A site that mixes hydrophobic side chains with charged groups and polar loops asks a binder to cover the former without stranding the latter. Here the site belonged to a Zn-dependent hydrolase of the beta-lactamase fold from Caldisphaera, and its partner was a two-helix minibinder of 69 residues. All structures and binding outcomes were computed, and none was measured.

Target sequence: MNIQWCGNSYFVIRHNDIEIAIDPHDGYSLNLKPCKINADYIIVTHNHFDHNAVEMAYGDKTKEVIRNYLGKKKVNGISFNFFEAFHDNANGKLYGKVIIFRLDIENINLGYLSDIGEKYNNSIKEKLYPTDVLMIPIGGVTTINYDEAIEYIDNLKPKIVIPMHYWIKGSAIPYDSINNFLNNVKYKVVEINENNIEIRNEDLPKETEIFVLNYNY

Starting binder: GLSGFPPGDQRRQRAVSRVLAKVLEENLRIKAAKIRAFKASGQTVLAEFVEQIYRDTLEKYLGALDRLQ

Predicted starting complex, target first:
């Protein structure tokens, strides 16, 4: 499968001719490049402006916009499992709830944590373990920070970690940059020269690796 | 207060909340303009989706303003 990062938490997953957009932003609101596509499926994990720009991924191919959905879902042979989590460590009192999910595709288990703000706990383990590829926020302030993200990684031990939702030079919201995370991880860091990567089950590393996608390719 | 995050992060959260409220206000204007354009071009299904999201986004904006009070 191909995984493309459009900045913030906006990902495009490609499996054969099927495109899945996850939490699109409009670019302009975040001072990021717009990423306009025509996706078969659009997932919105919570209704925040940096995750809800459906029009950036909606077009003639679009079969479903998936939002406010919990539980198992299967579309075109792709298996999802959507769970509720908190966008803060105060039971949703500050920033509400988010949907986190698992995606089973090409014999790879992908975990997407959205803007999770609660610390790692056994309830999260039951929802996400095992996970081969983990997309996890590291920017702090309104999500878990780099230390809390490392705790998730240490406990879930995914094969690939893709950090997201961190400050990029010139972006509008002053979250933490990736530097605090990279200076504190004990895992091998692989810097990808492009905003996307091809991942196959047979190429998954045996030990956890951090894959840093290049937003500014 | 901003209970649920470390005390040191609470001051940063307030500063970020002020930025978020301003950015969210601009985002609402962008969405409103897009809704008008989609209606004018006959993209009624897309217009309805963005309208629903606009209403929910407005609720978040009002909540952000309350946190700044």

Each round altered the template, meaning the best design so far, and only predicted improvements were carried forward.

## Round 1: Position 20

Binder Leu20, which rested against target Phe49 and Ile173 from the first helix, was changed to Asp. The variant was predicted to bind far less avidly than the template. No reliable pose emerged, probably because a carboxylate is costly to bury among hydrophobic groups.

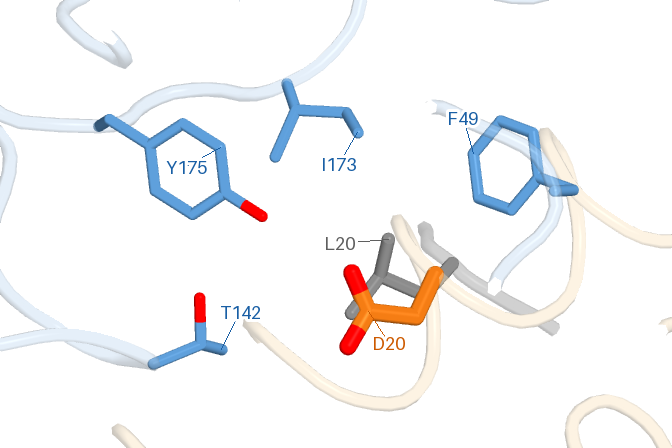
Leu20 (gray) to Asp (orange), superimposed on the template's pose, with target Phe49, Thr142, Ile173 and Tyr175 (blue). These views use one predicted model apiece and draw its polar contacts as dashes; the text counts only contacts that most of the models share.

## Round 2: Position 23

Val23 to His replaced a first-helix contact with target Ser29 and Phe49. In its presence, modeled binding appeared diminished. The binder could not be placed with confidence; the larger, polar ring may have fitted poorly in this template.

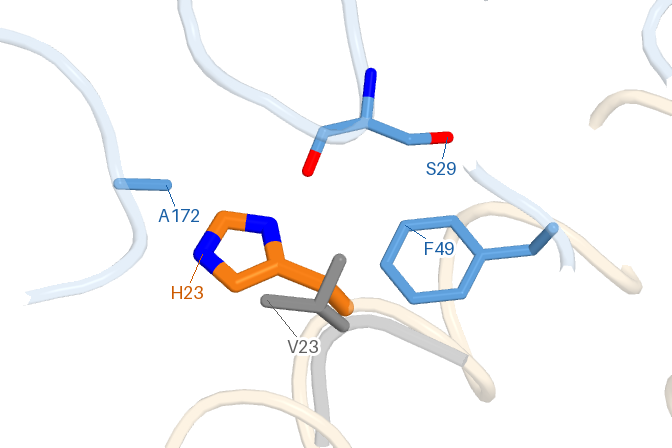
Val23 to His, with target Ser29, Phe49 and Ala172.

## Round 3: Position 56

Asp56 to Gly removed a second-helix side chain that touched target Asn47 and formed a salt bridge with target Arg67. Predicted binding ended up about as before. Glycine only grazed Asn47, suggesting that the bridge had contributed little net stability.

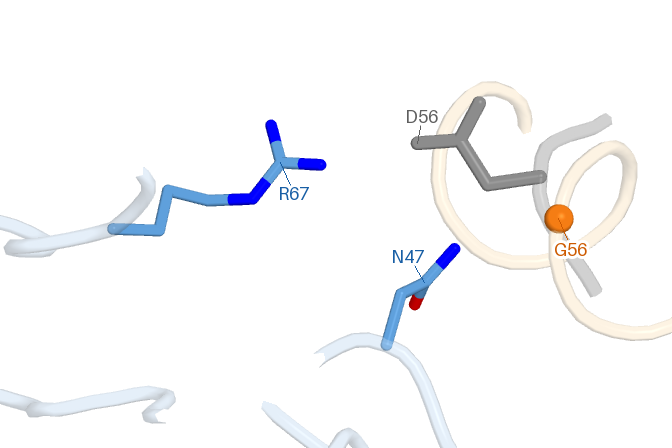
Asp56 to Gly, with target Asn47 and Arg67.

## Round 4: Positions 5, 9 and 53

Phe5 to Tyr, Asp9 to Tyr and Ile53 to Val came together; only Ile53 had steady partners, target Asn52 and Val54. Their introduction left computed binding essentially unchanged. The tyrosines brushed the target, valine retained only Asn52, and binder Lys31 and Thr57 lost their hydrogen bonds to that residue.

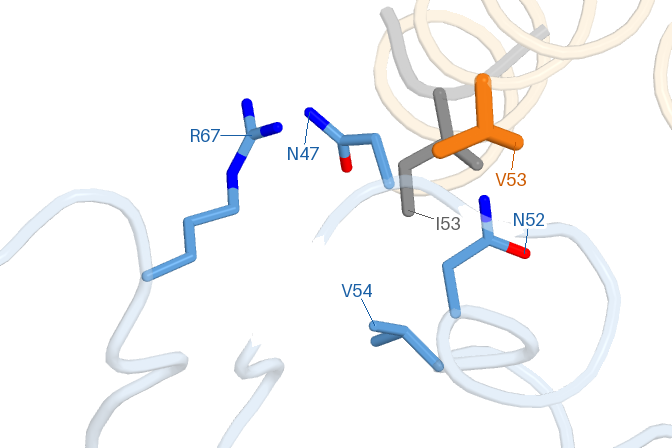
Ile53 to Val, with target Asn47, Asn52, Val54 and Arg67.

## Round 5: Position 27

Asn27 to Asp altered a first-helix amide that hydrogen-bonded to target Asp26 and Ser29 and lay against target Phe49. The change was predicted to be detrimental. No dependable pose resulted, plausibly because a hydrogen-bond donor had become a negative charge facing another.

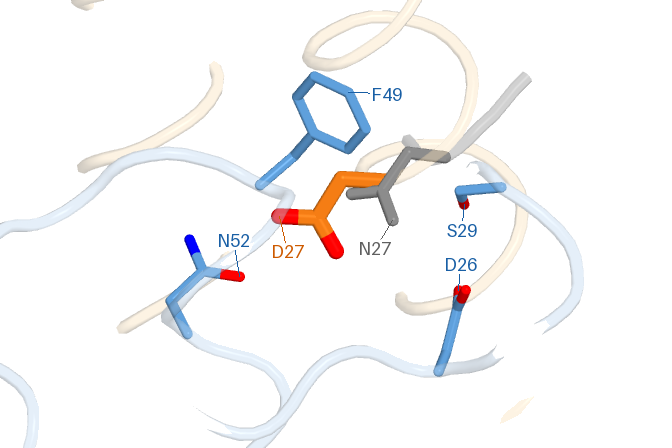
Asn27 to Asp, superimposed on the template's pose, with target Asp26, Ser29 and Phe49.

## Round 6: Position 27 again

Asn27 to Trp replaced the same amide with an indole. This binder was expected to bind about as avidly as the template. Tryptophan covered target Ser29 and Phe49 and hydrogen-bonded to the latter's backbone, perhaps compensating for the amide's lost bonds.

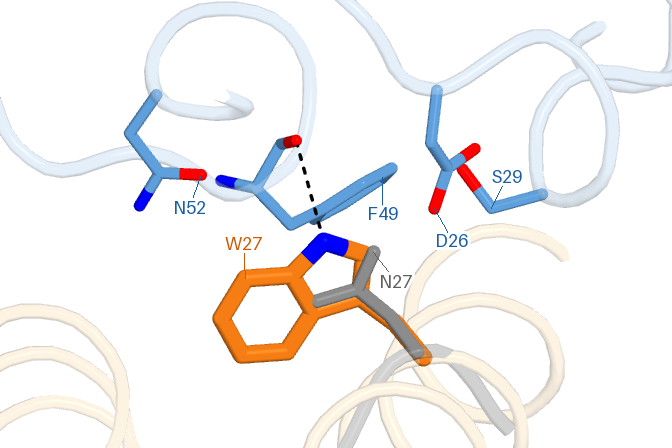
Asn27 to Trp, with target Asp26, Ser29 and Phe49.

## Round 7: Position 53

Ile53 to Ala shortened the second-helix side chain facing target Asn52 and Val54. Modeled binding appeared greatly enhanced, and the variant became the template. Alanine scarcely reached Asn52, but the binder shifted, bringing its Val45 onto target Tyr58 and its Phe49 onto target Val54 while shedding some first-helix contacts. Branched side chains, valine included, may have held the second helix away.

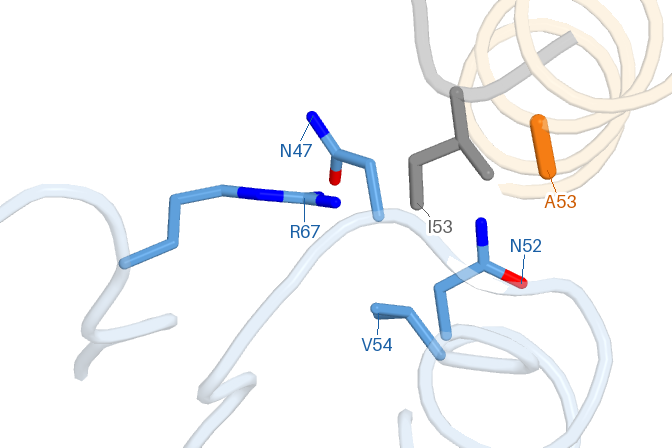
Ile53 to Ala, with target Asn47, Asn52, Val54 and Arg67.

## Round 8: Position 49

Binder Phe49, lying on target Val54, Tyr58 and Val65, was changed to Tyr. In the model, the binder ended up binding about as well as before. The ring kept the same partners, so its hydroxyl was apparently tolerated.

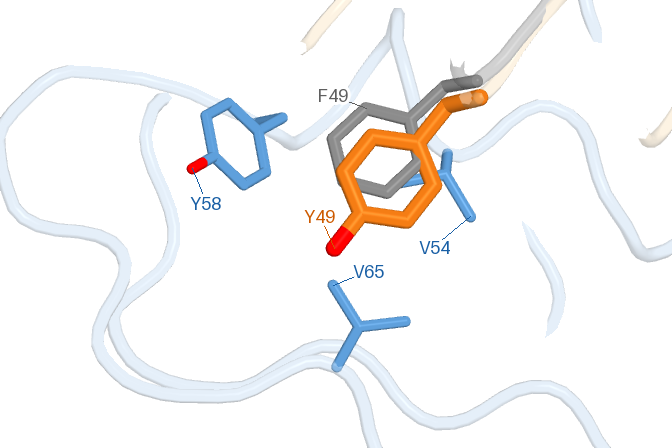
Binder Phe49 to Tyr, with target Val54, Tyr58 and Val65.

## Round 9: Position 57

Thr57 to Lys lengthened a second-helix residue that only skimmed target Phe49. When it was introduced, predicted binding weakened sharply. Lysine reached target His48, Phe49 and the Asn47 backbone, while binder Val16 lost target Val141. Confining a long, charged chain may have cost more than the new contacts returned.

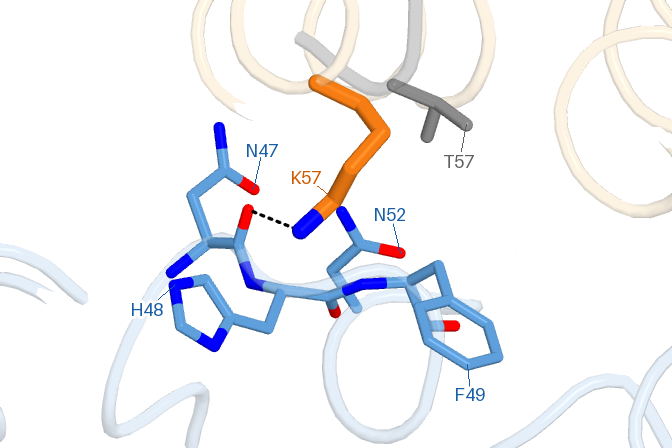
Thr57 to Lys, with target Asn47, His48 and Phe49.

## Round 10: Positions 1, 49 and 60

The binder took Gly1 to Gln, Phe49 to Asn and Lys60 to Met. On the target, glycine had grazed Thr142, phenylalanine had covered Val54, Tyr58 and Val65, and lysine had touched His48. The set was computed to be detrimental. In a shifted pose, Gln1 had no steady partner, Met60 met target His48 and Phe49, and Asn49 kept only Val54 while hydrogen-bonding to target Arg67. Lost hydrophobic cover was a plausible cause, though not isolated.

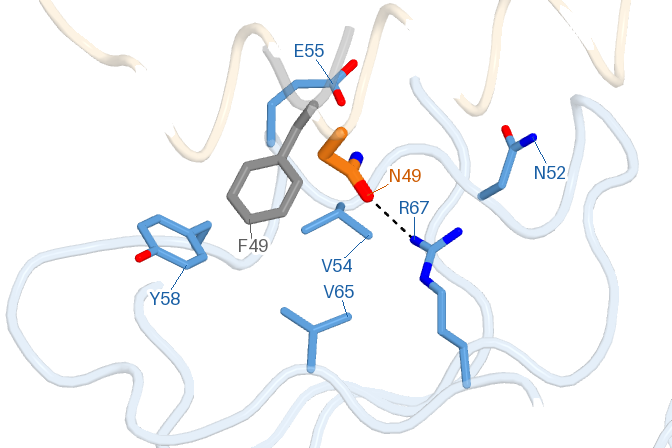
Binder Phe49 to Asn, with target Val54, Tyr58, Val65 and Arg67.

## Round 11: Positions 1, 5 and 49

Gly1 to Leu and Phe5 to Leu, at loop positions that had grazed target Thr142 and Val141, accompanied binder Phe49 to Asn. The variant was predicted to bind less avidly. Leu1 reached target Leu94, Leu5 had no lasting contact, and Asn49 traded the ring's packing for a hydrogen bond to target Arg67. The shared change again suggested, without proving, a need for hydrophobic bulk.

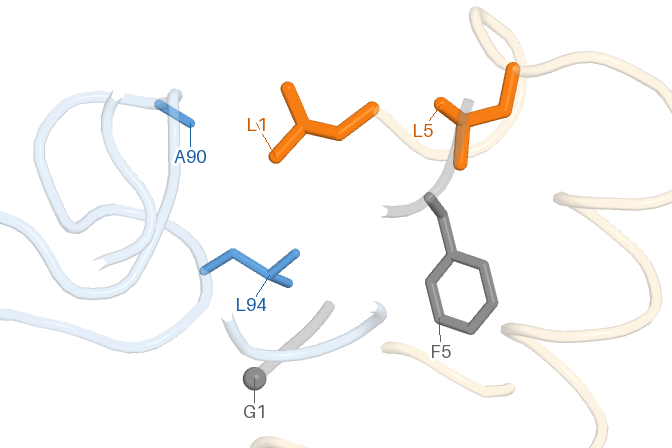
Gly1 to Leu and Phe5 to Leu, the template superimposed on the new pose, with target Ala90 and Leu94.

## Round 12: Position 23 again

Val23 to Tyr enlarged a residue that by now touched only target Phe49. Computed binding appeared greatly diminished. Tyrosine added target Ala172 and Ile173, with a hydrogen bond to the Ala172 backbone. These contacts did not explain the decline, although crowding was possible.

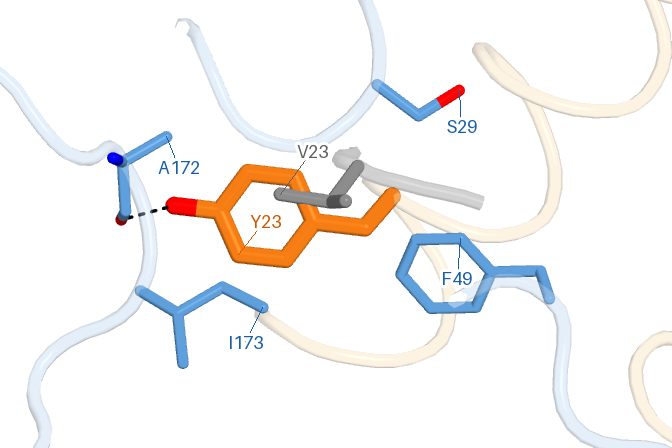
Val23 to Tyr, with target Phe49, Ala172 and Ile173.

## Round 13: Position 3

Ser3 to Lys altered a loop residue resting on target Tyr95. Predicted binding ended up much as before. Lysine found no steady partner, implying that the contact was dispensable.

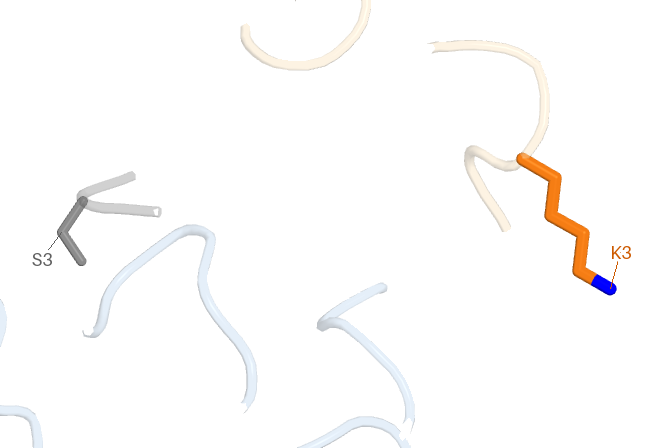
Ser3 to Lys, the template superimposed on the new pose.

## Round 14: Position 60

Lys60 to Gln neutralized a second-helix residue lying against target His48. With its introduction, modeled binding improved, and the variant became the template. Glutamine kept His48 and hydrogen-bonded to the target's Phe49 backbone. The pose shifted, bringing binder Leu20 back to that phenylalanine and Val23 onto target Ser29 and Ile173. A neutral amide probably suited this loop better than a charge.

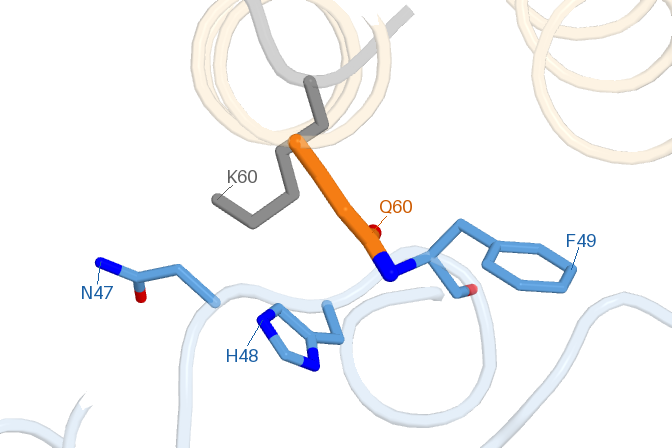
Lys60 to Gln, with target Asn47, His48 and Phe49.

## Round 15: Positions 31, 34 and 49

Lys31 to Met and Lys34 to Gln joined binder Phe49 to Tyr. Lys31 had paired with target Asp26 and Asn52, Lys34 with target Glu55, and the ring with its usual patch. The combination was predicted to be strongly detrimental. Met31 lost contact and Gln34 hardly reached Glu55, while Tyr49 kept its packing. Since tyrosine alone had been tolerated, the lost salt bridges were the likelier cause.

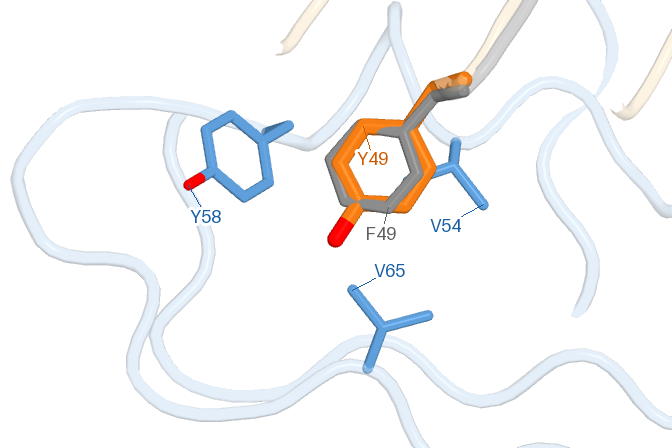
Binder Phe49 to Tyr, with target Val54, Tyr58 and Val65.

## Round 16: Positions 16, 23 and 24

Val16 to Gln, Val23 to His and Leu24 to Met remodeled the helical face covering target Val141, Pro174, Ser29, Phe49 and Ile173. The binder was expected to bind about as avidly as the template. Gln16 and Met24 kept their predecessors' partners, and His23 hydrogen-bonded to the target backbone at Ser29 and Ala172. The altered pose or the companion changes may have accommodated histidine better than in round 2.

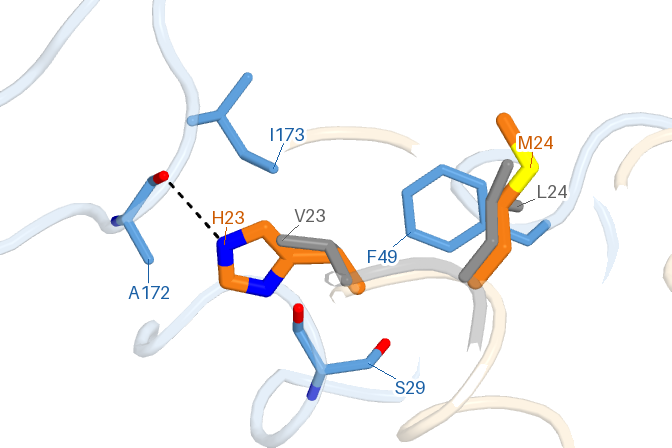
Val23 to His and Leu24 to Met, with target Ser29, Phe49, Ala172 and Ile173.

## Round 17: Positions 1, 16 and 49

Gly1 to Ser, Val16 to Ile and Phe49 to Leu altered binder residues that respectively grazed target Leu94, touched Val141 and Pro174, and covered Val54, Tyr58 and Val65. Modeled binding appeared unaffected. Ser1 had no steady contact, Ile16 kept Val141, and Leu49 kept Val54 and Tyr58, suggesting that an aliphatic group could replace the ring.

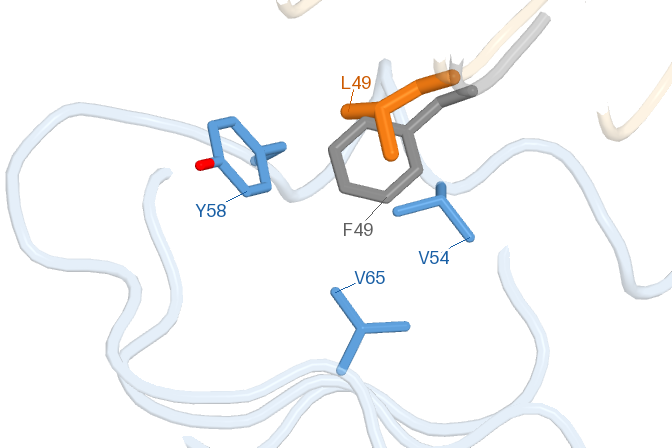
Binder Phe49 to Leu, with target Val54, Tyr58 and Val65.

## Round 18: Positions 9, 16 and 26

Asp9 to Glu, Val16 to Ile and Glu26 to Lys all fell on the first helix. Asp9 had lacked a steady partner, Val16 had touched target Val141 and Pro174, and Glu26 had brushed target Ser29. The binder ended up with better predicted binding, and all three changes were kept. On the target, Glu9 grazed Leu94, Ile16 held Val141, and Lys26 lay along Ser29, hydrogen-bonding to Asn31 and the Tyr28 backbone. Those bonds offered a plausible explanation, but no change was tested alone.

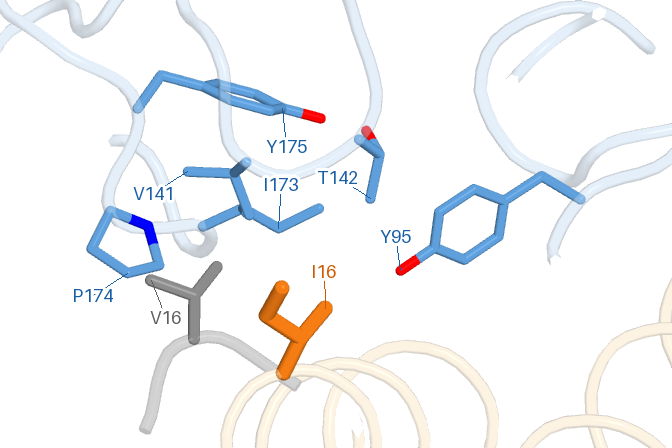
Val16 to Ile, with target Val141, Ile173 and Pro174.

## The resulting interface

The design from round 18 was the best overall, and was predicted to bind far better than the starting binder. It carried Asp9 to Glu, Val16 to Ile, Glu26 to Lys, Ile53 to Ala and Lys60 to Gln.

Final binder: GLSGFPPGEQRRQRAISRVLAKVLEKNLRIKAAKIRAFKASGQTVLAEFVEQAYRDTLEQYLGALDRLQ

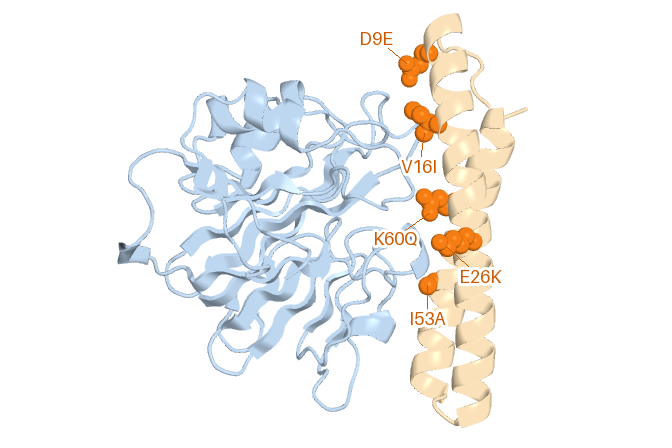
The final complex, with the target pale blue, the binder pale orange and the changed side chains as orange spheres.

On the binder's first helix, the predictions favored hydrophobic residues at 20, 23 and 24 near target Phe49 and Ile173, a neutral hydrogen-bond donor at 27, and probably lysines at 31 and 34 toward target Asp26, Asn52 and Glu55, with another possibly useful at 26. On the second helix, they favored a sizable hydrophobic group at 49 against target Val54 and Tyr58, a small alanine at 53 beside target Asn52, and glutamine at 60 beside target His48. They disfavored aspartate at 20 or 27, tyrosine at 23, lysine at 57 and probably asparagine at 49, even where such changes added hydrogen bonds.